Target, bacterial ribonuclease 3: MSDIERLRRAIGFPVRGGGLLNQALTHRSAGAVNYERLEYLGDSVLEFVVSEYLYLRFPHAAEGQLTRTRAQIVKEPTLARVARSLSLGDYLRLGGGELKSGGFDRDSILADALEAIIGAFYLDGGLETAREFVLERFADELEGVDPERVHKDPKTMLQEQLQGRGGALPVYEVAGVSGAAHDQVFVVHCRIPGDDRVFEGEGGSKRKAEQSAAVKALSALSTAERHVRERSA

Starting nanobody (each chain is numbered sequentially as shown): QVQLVESGGGMVQPGGSLRLSCAASGFRVSLFDMSWVRRAPGKGPEWVSYIGGPEGEILYADSVKGRFTISRDNAKNTLYLQMNSLKPEDTALYYCARNRLNSLEVTYWGQGTQVTVSS

Co-folded model of the target and the binder:
Amino acid sequence: MSDIERLRRAIGFPVRGGGLLNQALTHRSAGAVNYERLEYLGDSVLEFVVSEYLYLRFPHAAEGQLTRTRAQIVKEPTLARVARSLSLGDYLRLGGGELKSGGFDRDSILADALEAIIGAFYLDGGLETAREFVLERFADELEGVDPERVHKDPKTMLQEQLQGRGGALPVYEVAGVSGAAHDQVFVVHCRIPGDDRVFEGEGGSKRKAEQSAAVKALSALSTAERHVRERSA
Amino acid sequence: QVQLVESGGGMVQPGGSLRLSCAASGFRVSLFDMSWVRRAPGKGPEWVSYIGGPEGEILYADSVKGRFTISRDNAKNTLYLQMNSLKPEDTALYYCARNRLNSLEVTYWGQGTQVTVSS
């Protein structure tokens, strides 16, 4: 049995705000007063604090680089990892069904609770208090990022390359879906208006298959450019 | 818990040098704005130097420009103040401080280390 007071001391949450901390740790399965509204607020606070940090830290990075870098820091696996570093699962209040299904160790619940705690810090002590919590708890992630090494996803890269030539946007369509509901394989075709080629990709989701198709298209465009330069030399 | 512990003060003759250290715990010095602030006998706090956490911008009070250098070692989580060409008017209790982001407003103070410059 874990004592919420242990968590409160570890994260420096004041005693007077203990009701907010308890709410932030309560899943909707355990009560009407739960973390969902705090999570809503905390998501915005987290996004702002990370954006502010990246803006100041990397004054020469382009907006797209900043946006992609932020996404890496605030994505669910990252939030769940930070939540686990605090052993948040030990303090969660879950309804019986959710508890039996292992909700205390589910990434989505852990991430939501962490965002709710950020919201609770904000309501208790304002933006500066929330900023301190975020910067301290995400320190490894914040120190470890390099906007120049966060690759644009292939769909975005393809779109930008085609727009740079004055061309139309690529078109993606699902060509097939196979496998069981929990283990599907999507096949996607990517077409570039004005080009007869079809670039096929596959993946475990529609989005992953689209990215795979975009990689194929980008490779083909790069190869064509090299052949033109080689003949012109 | 945020904790700032200064060291490196002492007595030195005019023209001498000292290096102050501030060991930080409870946060990473690379992520927060930090300052050195001093309090001379009978006077209020005087800002000395600042280093921006995220952007790394460094600022000095006019009275110390060219003589003092602020730096940090992220691996040791330590802030430094190298003080050269010390003058009697540099005699003060020197505090390590953590600032509100992008501001000279101090949110956490160390206990201070005494620097005395006299013949």

All structures and outcomes here are computed predictions, and none is measured.

## Step 1: F32D

Does F32D, in the binder's CDR1, improve predicted complementarity at the interface with the target?

Result: No, predicted binding worsens. Neither the starting design nor the variant can be placed reliably on the target, so contacts cannot explain why a small acidic side chain does worse than an aromatic ring. F32 stays.

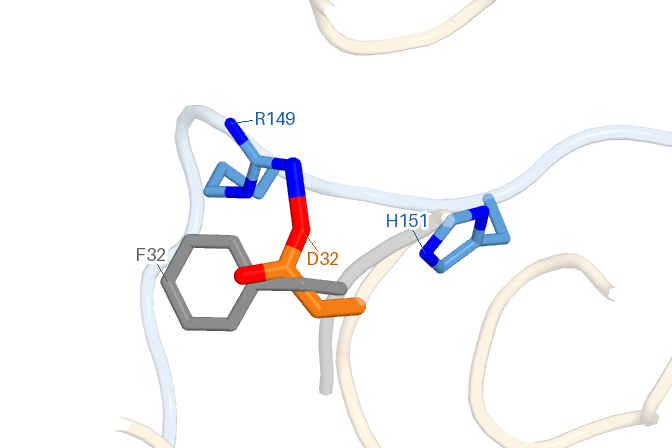
F32D near target R149 and H151, with the old binder laid onto the new pose; the old side chain is gray, the new one orange and the target's residues blue. The close-ups each come from a single predicted structure, whose polar contacts are dashed; the description keeps to bonds found in a majority of the models.

## Step 2: R28H

If we make R28H in CDR1, do we lose predicted affinity?

Result: Yes, predicted affinity falls. Histidine is shorter than arginine and mostly uncharged, so lost reach or charge could matter, but the binding geometry is uncertain for both designs. The starting sequence remains the best design so far.

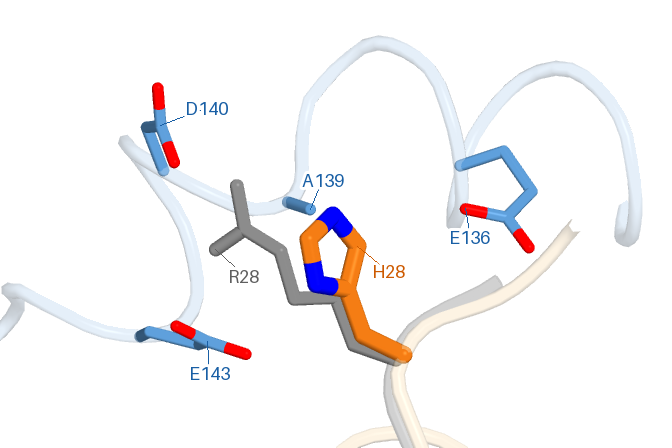
R28H, shown with target E136, A139, D140 and E143.

## Step 3: E55T

Does E55T, in CDR2, render the binder less effective in the predictions?

Result: No, it is predicted to bind far more effectively. A previously uncertain complex now has a defined pose, with binder T55 resting against target L56. Threonine is small and neutral, with a methyl group that suits a leucine neighbour. The helical surface around this site also carries many acidic residues, so removing a negative charge may ease repulsion. E55T is carried forward.

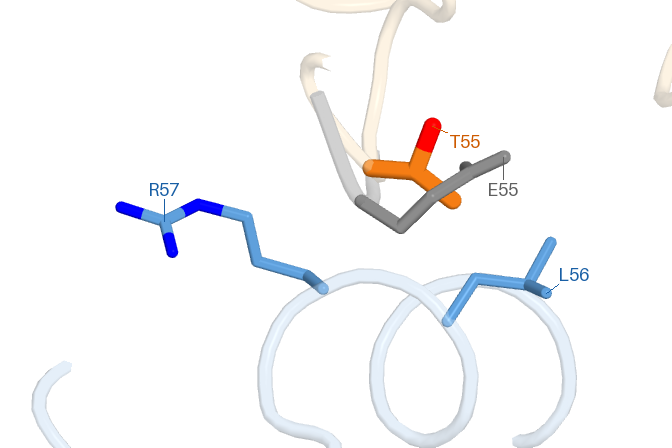
E55T beside target L56 and R57.

## Step 4: G26L/N102Q

Does G26L/N102Q give a better modelled fit to the target?

Result: Yes, predicted binding improves. In CDR1, L26 only grazes target E136, as G26 does. In CDR3, Q102 is one methylene longer than asparagine and settles against target L56, which N102 scarcely reaches. Binder R28 also gains packing against target E143. The contacts suggest that N102Q matters more, but neither substitution is tested alone. Both are kept.

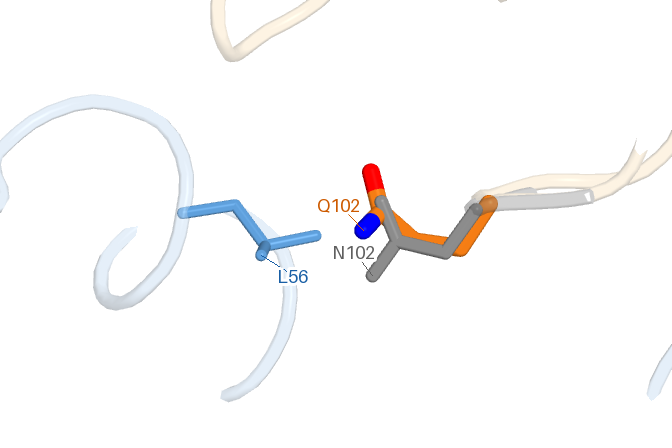
N102Q beside target L56.

## Step 5: L26G/T55E

If we make L26G/T55E, does computed affinity drop?

Result: Yes, computed affinity falls sharply. Binder position 26 stays at the fringe of target E136 with either residue. At binder position 55, threonine's close fit against target L56 gives way to a glutamate that only brushes target L56 and R57. The substitutions come together here, but step 3 isolates the opposite change at position 55, making the glutamate the likelier cause. L26 and T55 stay.

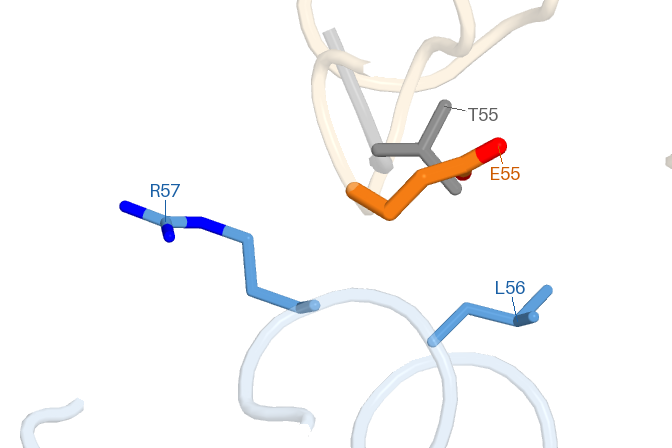
T55E, shown with target L56 and R57.

## Step 6: L31Y

Is L31Y, in CDR1, expected to make the binder less effective?

Result: Yes, it is expected to bind much less effectively. Binder L31 nestles among target Y53, A139, L142 and E143, a largely nonpolar cluster. With tyrosine there, the binder no longer has a dependable pose. A rigid ring tipped with a hydroxyl is plausibly too bulky or too polar for the space that leucine fills. L31 is retained.

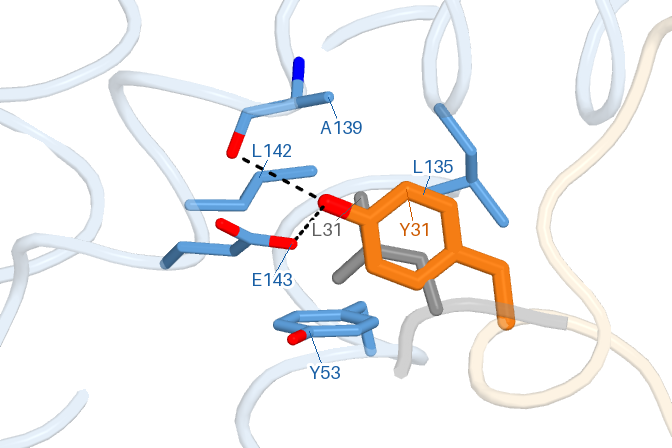
L31Y among target Y53, L135, A139, L142 and E143.

## Step 7: R28E/Y108N

Does R28E/Y108N improve complementarity at the modelled interface?

Result: No, predicted binding worsens greatly. Binder R28 lies against target A139 and E143 and forms salt bridges with D140 and E143, whereas Y108, in CDR3, only skims target E132. The variant cannot be positioned with confidence. Reversing a charge beside acidic partners is the likelier explanation, although the effect of Y108N is not separated out. Neither substitution is kept.

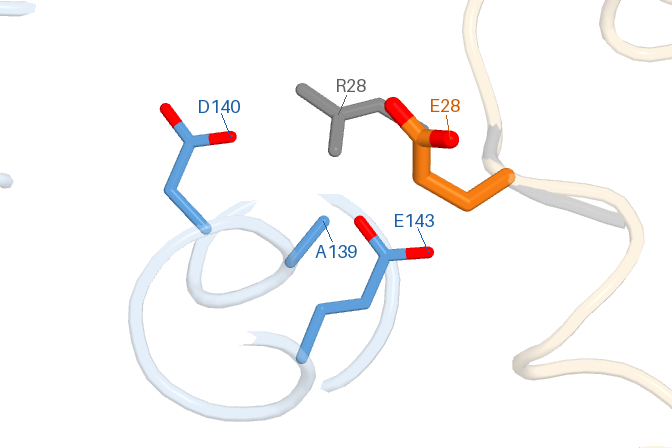
R28E near target A139, D140 and E143, with the variant laid onto the earlier design's pose.

## Step 8: L101F

If we make L101F in CDR3, do we lose modelled affinity?

Result: No, we gain it in the prediction. Like leucine, binder F101 sits against target E52, L56 and R131, and it adds a backbone hydrogen bond with target E128. The ring cannot make that bond itself, but its broad face may fit the leucine and the carbon stems of the charged residues better, positioning the loop favorably. L101F joins the best design so far.

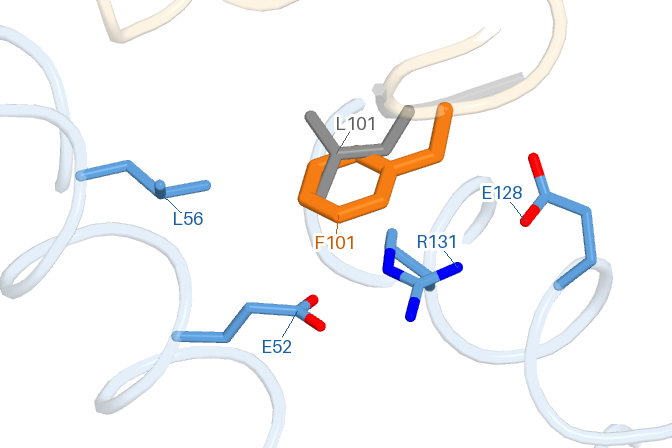
L101F with target E52, L56, E128 and R131.

## Step 9: P54Q

Does P54Q, in CDR2, leave the binder less effective in the model?

Result: Yes, it is predicted to bind less effectively. Binder P54 fits against target Y53, L56 and R57. Glutamine keeps Y53 and L56 but loses R57, and binder Q102 loses its packing against target L56. Proline's compact ring may both suit this surface and hold the loop in shape, which a flexible polar chain would do less well. P54 stays.

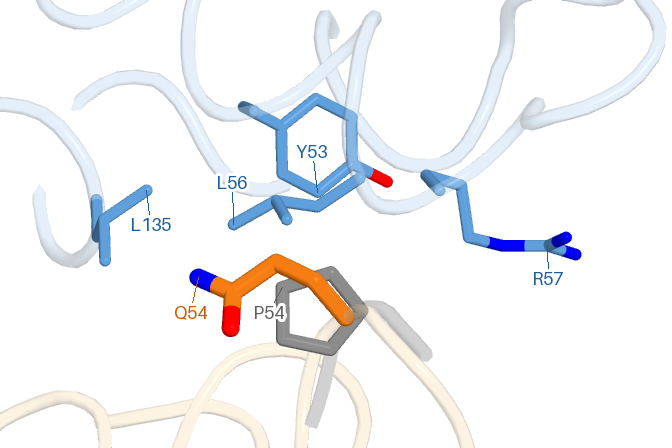
P54Q with target Y53, L56, R57 and L135.

## Step 10: F32H

Does F32H improve the computed match between binder and target?

Result: No, computed binding weakens. Binder F32 lies along target E132, L135 and E136, while histidine makes only glancing contact with L135 and E136. Binder L31 also loses target L142, and binder R98 loses its salt bridge to target E136. Together with F32D, this suggests that the position needs a sizeable nonpolar side chain, and that a smaller polar ring is not enough. F32 is retained.

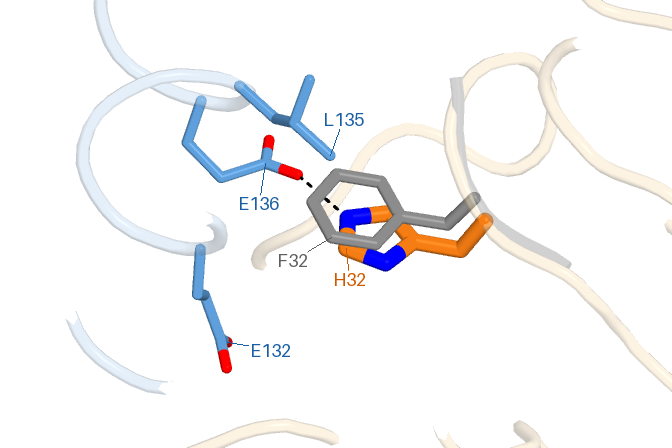
F32H beside target E132, L135 and E136.

## Step 11: F101Q

If we make F101Q, do we give up predicted affinity?

Result: Yes, predicted affinity declines. Binder Q101 still meets target R131 and picks up L135, but loses the packing with E52 and L56 and the backbone hydrogen bond with E128. Binder Q102 trades its packing against target L56 for a hydrogen bond to target E52, and binder L31 loses target L142. The new contacts apparently do not repay the lost nonpolar fit. F101 stays.

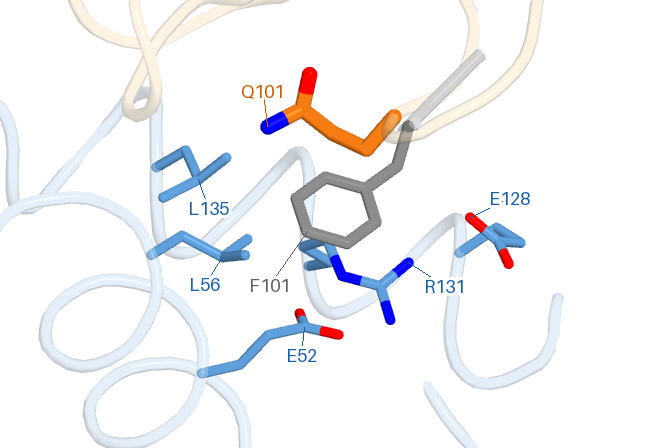
F101Q with target E52, L56, E128, R131 and L135.

## Step 12: L31H

Is L31H predicted to render the binder less effective at binding the target?

Result: Yes, it is less effective in the prediction. Binder H31 keeps leucine's contacts with target Y53, A139, L142 and E143, and even adds hydrogen bonds to Y53 and E143. However, binder R28 loses both its packing and its salt bridge with target E143, and binder Q102 loses its packing against target L56. Those losses, plus the cost of taking a polar ring out of water, may outweigh the added bonds. L31 is kept.

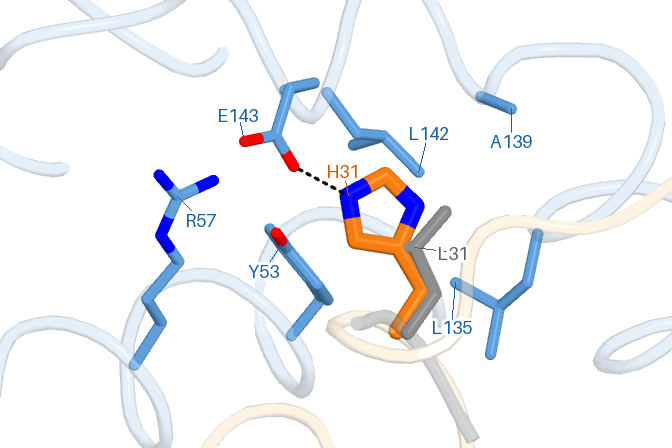
L31H among target Y53, R57, L135, A139, L142 and E143.

## Step 13: R28I

Does R28I make the predicted interface more complementary?

Result: No, predicted binding becomes far worse. Isoleucine cannot replace arginine's salt bridges to target D140 and E143, and the variant has no trustworthy pose. Unlike R28E, this substitution comes alone and adds no negative charge. That suggests arginine's long, positively charged side chain is valuable in itself, in agreement with R28H. R28 stays.

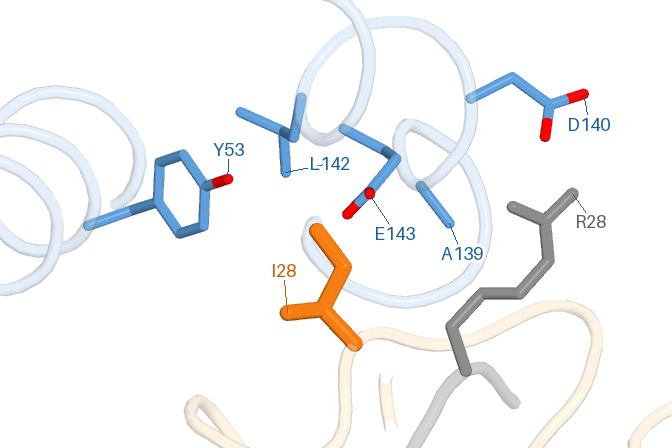
R28I with target Y53, A139, D140, L142 and E143.

## Step 14: L31K

If we make L31K, is affinity expected to fall?

Result: Yes, expected affinity drops steeply. Binder K31 still contacts target Y53, A139, L142 and E143, and forms a salt bridge with E143. But binder R28 loses its packing and salt bridge with that same glutamate, and binder S30 loses its hydrogen bond to it. Lysine appears to compete for a partner that is already well served, while bringing charge into a mostly nonpolar site. Leucine remains in place.

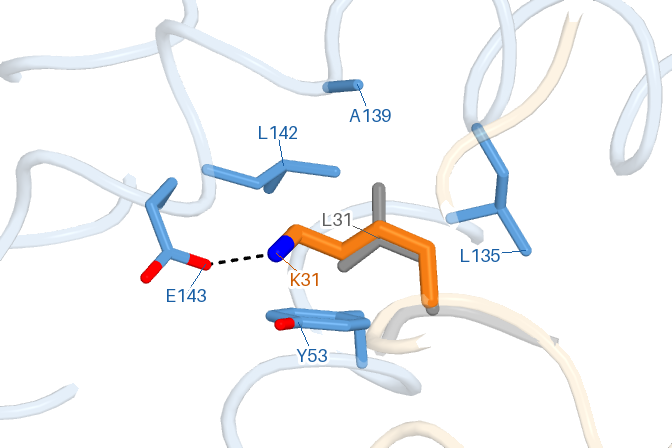
L31K among target Y53, L135, A139, L142 and E143.

## Step 15: F101V

Does F101V make the modelled binder less effective?

Result: Yes, modelled binding is much weaker. Binder V101 packs only against target R131, losing E52, L56 and the backbone hydrogen bond with E128. Binder L31 again loses target L142. Short, branched valine probably cannot span this patch, and since leucine also ranks below phenylalanine, size and shape seem to matter as well as nonpolar character. F101 is retained.

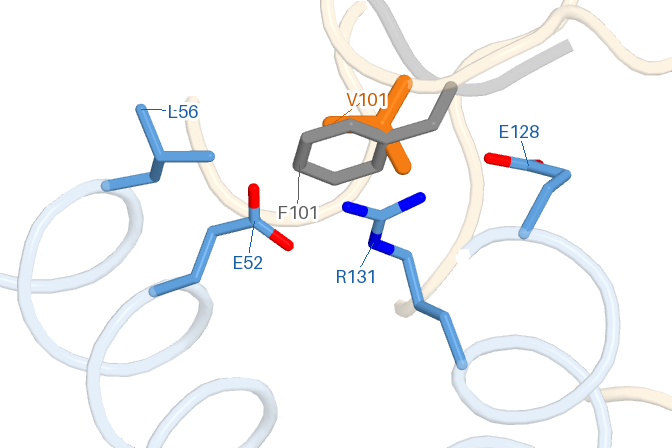
F101V with target E52, L56, E128 and R131.

## Step 16: T55M/R98K

Does T55M/R98K improve computed complementarity with the target?

Result: No, computed binding worsens by a wide margin. Binder M55 rests against target L56 as threonine does. In CDR3, R98's salt bridges to target E132 and E136 shrink to faint contacts with lysine, and binder R28 loses its packing against target E143. Lysine keeps the charge but lacks arginine's reach and broad hydrogen-bonding head, which may explain the loss, though the bulkier methionine cannot be ruled out. Neither substitution is kept.

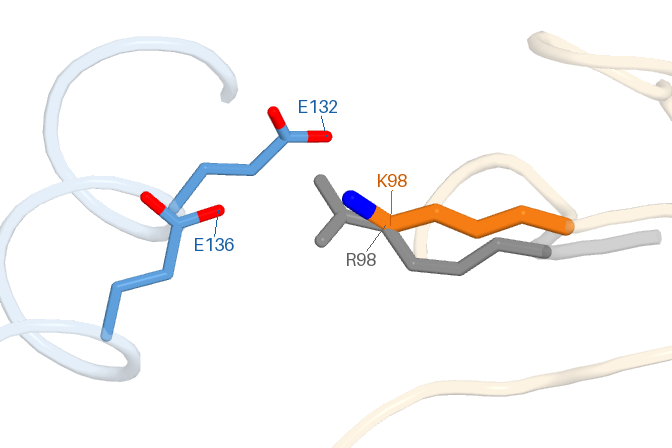
R98K beside target E132 and E136.

## What the target wants from a binder

The best design overall carries G26L/E55T/L101F/N102Q. It is predicted to bind far better than the start, and its interface is modelled with confidence.

Final sequence: QVQLVESGGGMVQPGGSLRLSCAASLFRVSLFDMSWVRRAPGKGPEWVSYIGGPTGEILYADSVKGRFTISRDNAKNTLYLQMNSLKPEDTALYYCARNRFQSLEVTYWGQGTQVTVSS

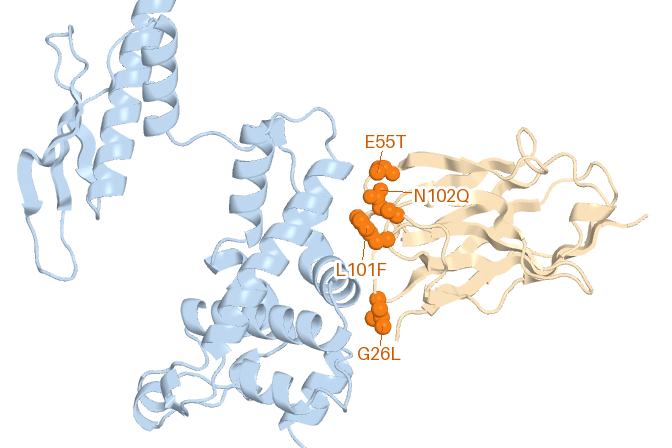
The whole final complex, with the target pale blue, the binder pale orange and the side chains that differ from the start as orange spheres.

The predictions favor a binder that covers the nonpolar patch around target Y53, L56, L135, A139 and L142 while pairing with the acidic residues beside it. Arginines supply the charge: binder R28 pairs with target D140 and E143, and binder R98 with target E132 and E136, although position 98 is never varied alone. Binder S30 adds a hydrogen bond to target E143.

For packing, the predictions favor a medium-sized aliphatic leucine at binder position 31, large nonpolar phenylalanine rings at 32 and 101, a compact proline at 54 and a small, neutral threonine at 55. Binder Q102 reaches target L56, though its benefit is not separated from that of the peripheral binder L26.

They disfavor glutamate at binder position 55, loss of the arginine at 28, bulky, polar or charged replacements at 31, polar ones at 32 and 54, and smaller or polar ones at 101. An added hydrogen bond or salt bridge does not ensure better predicted binding when it comes at the expense of contacts that neighbouring residues already make.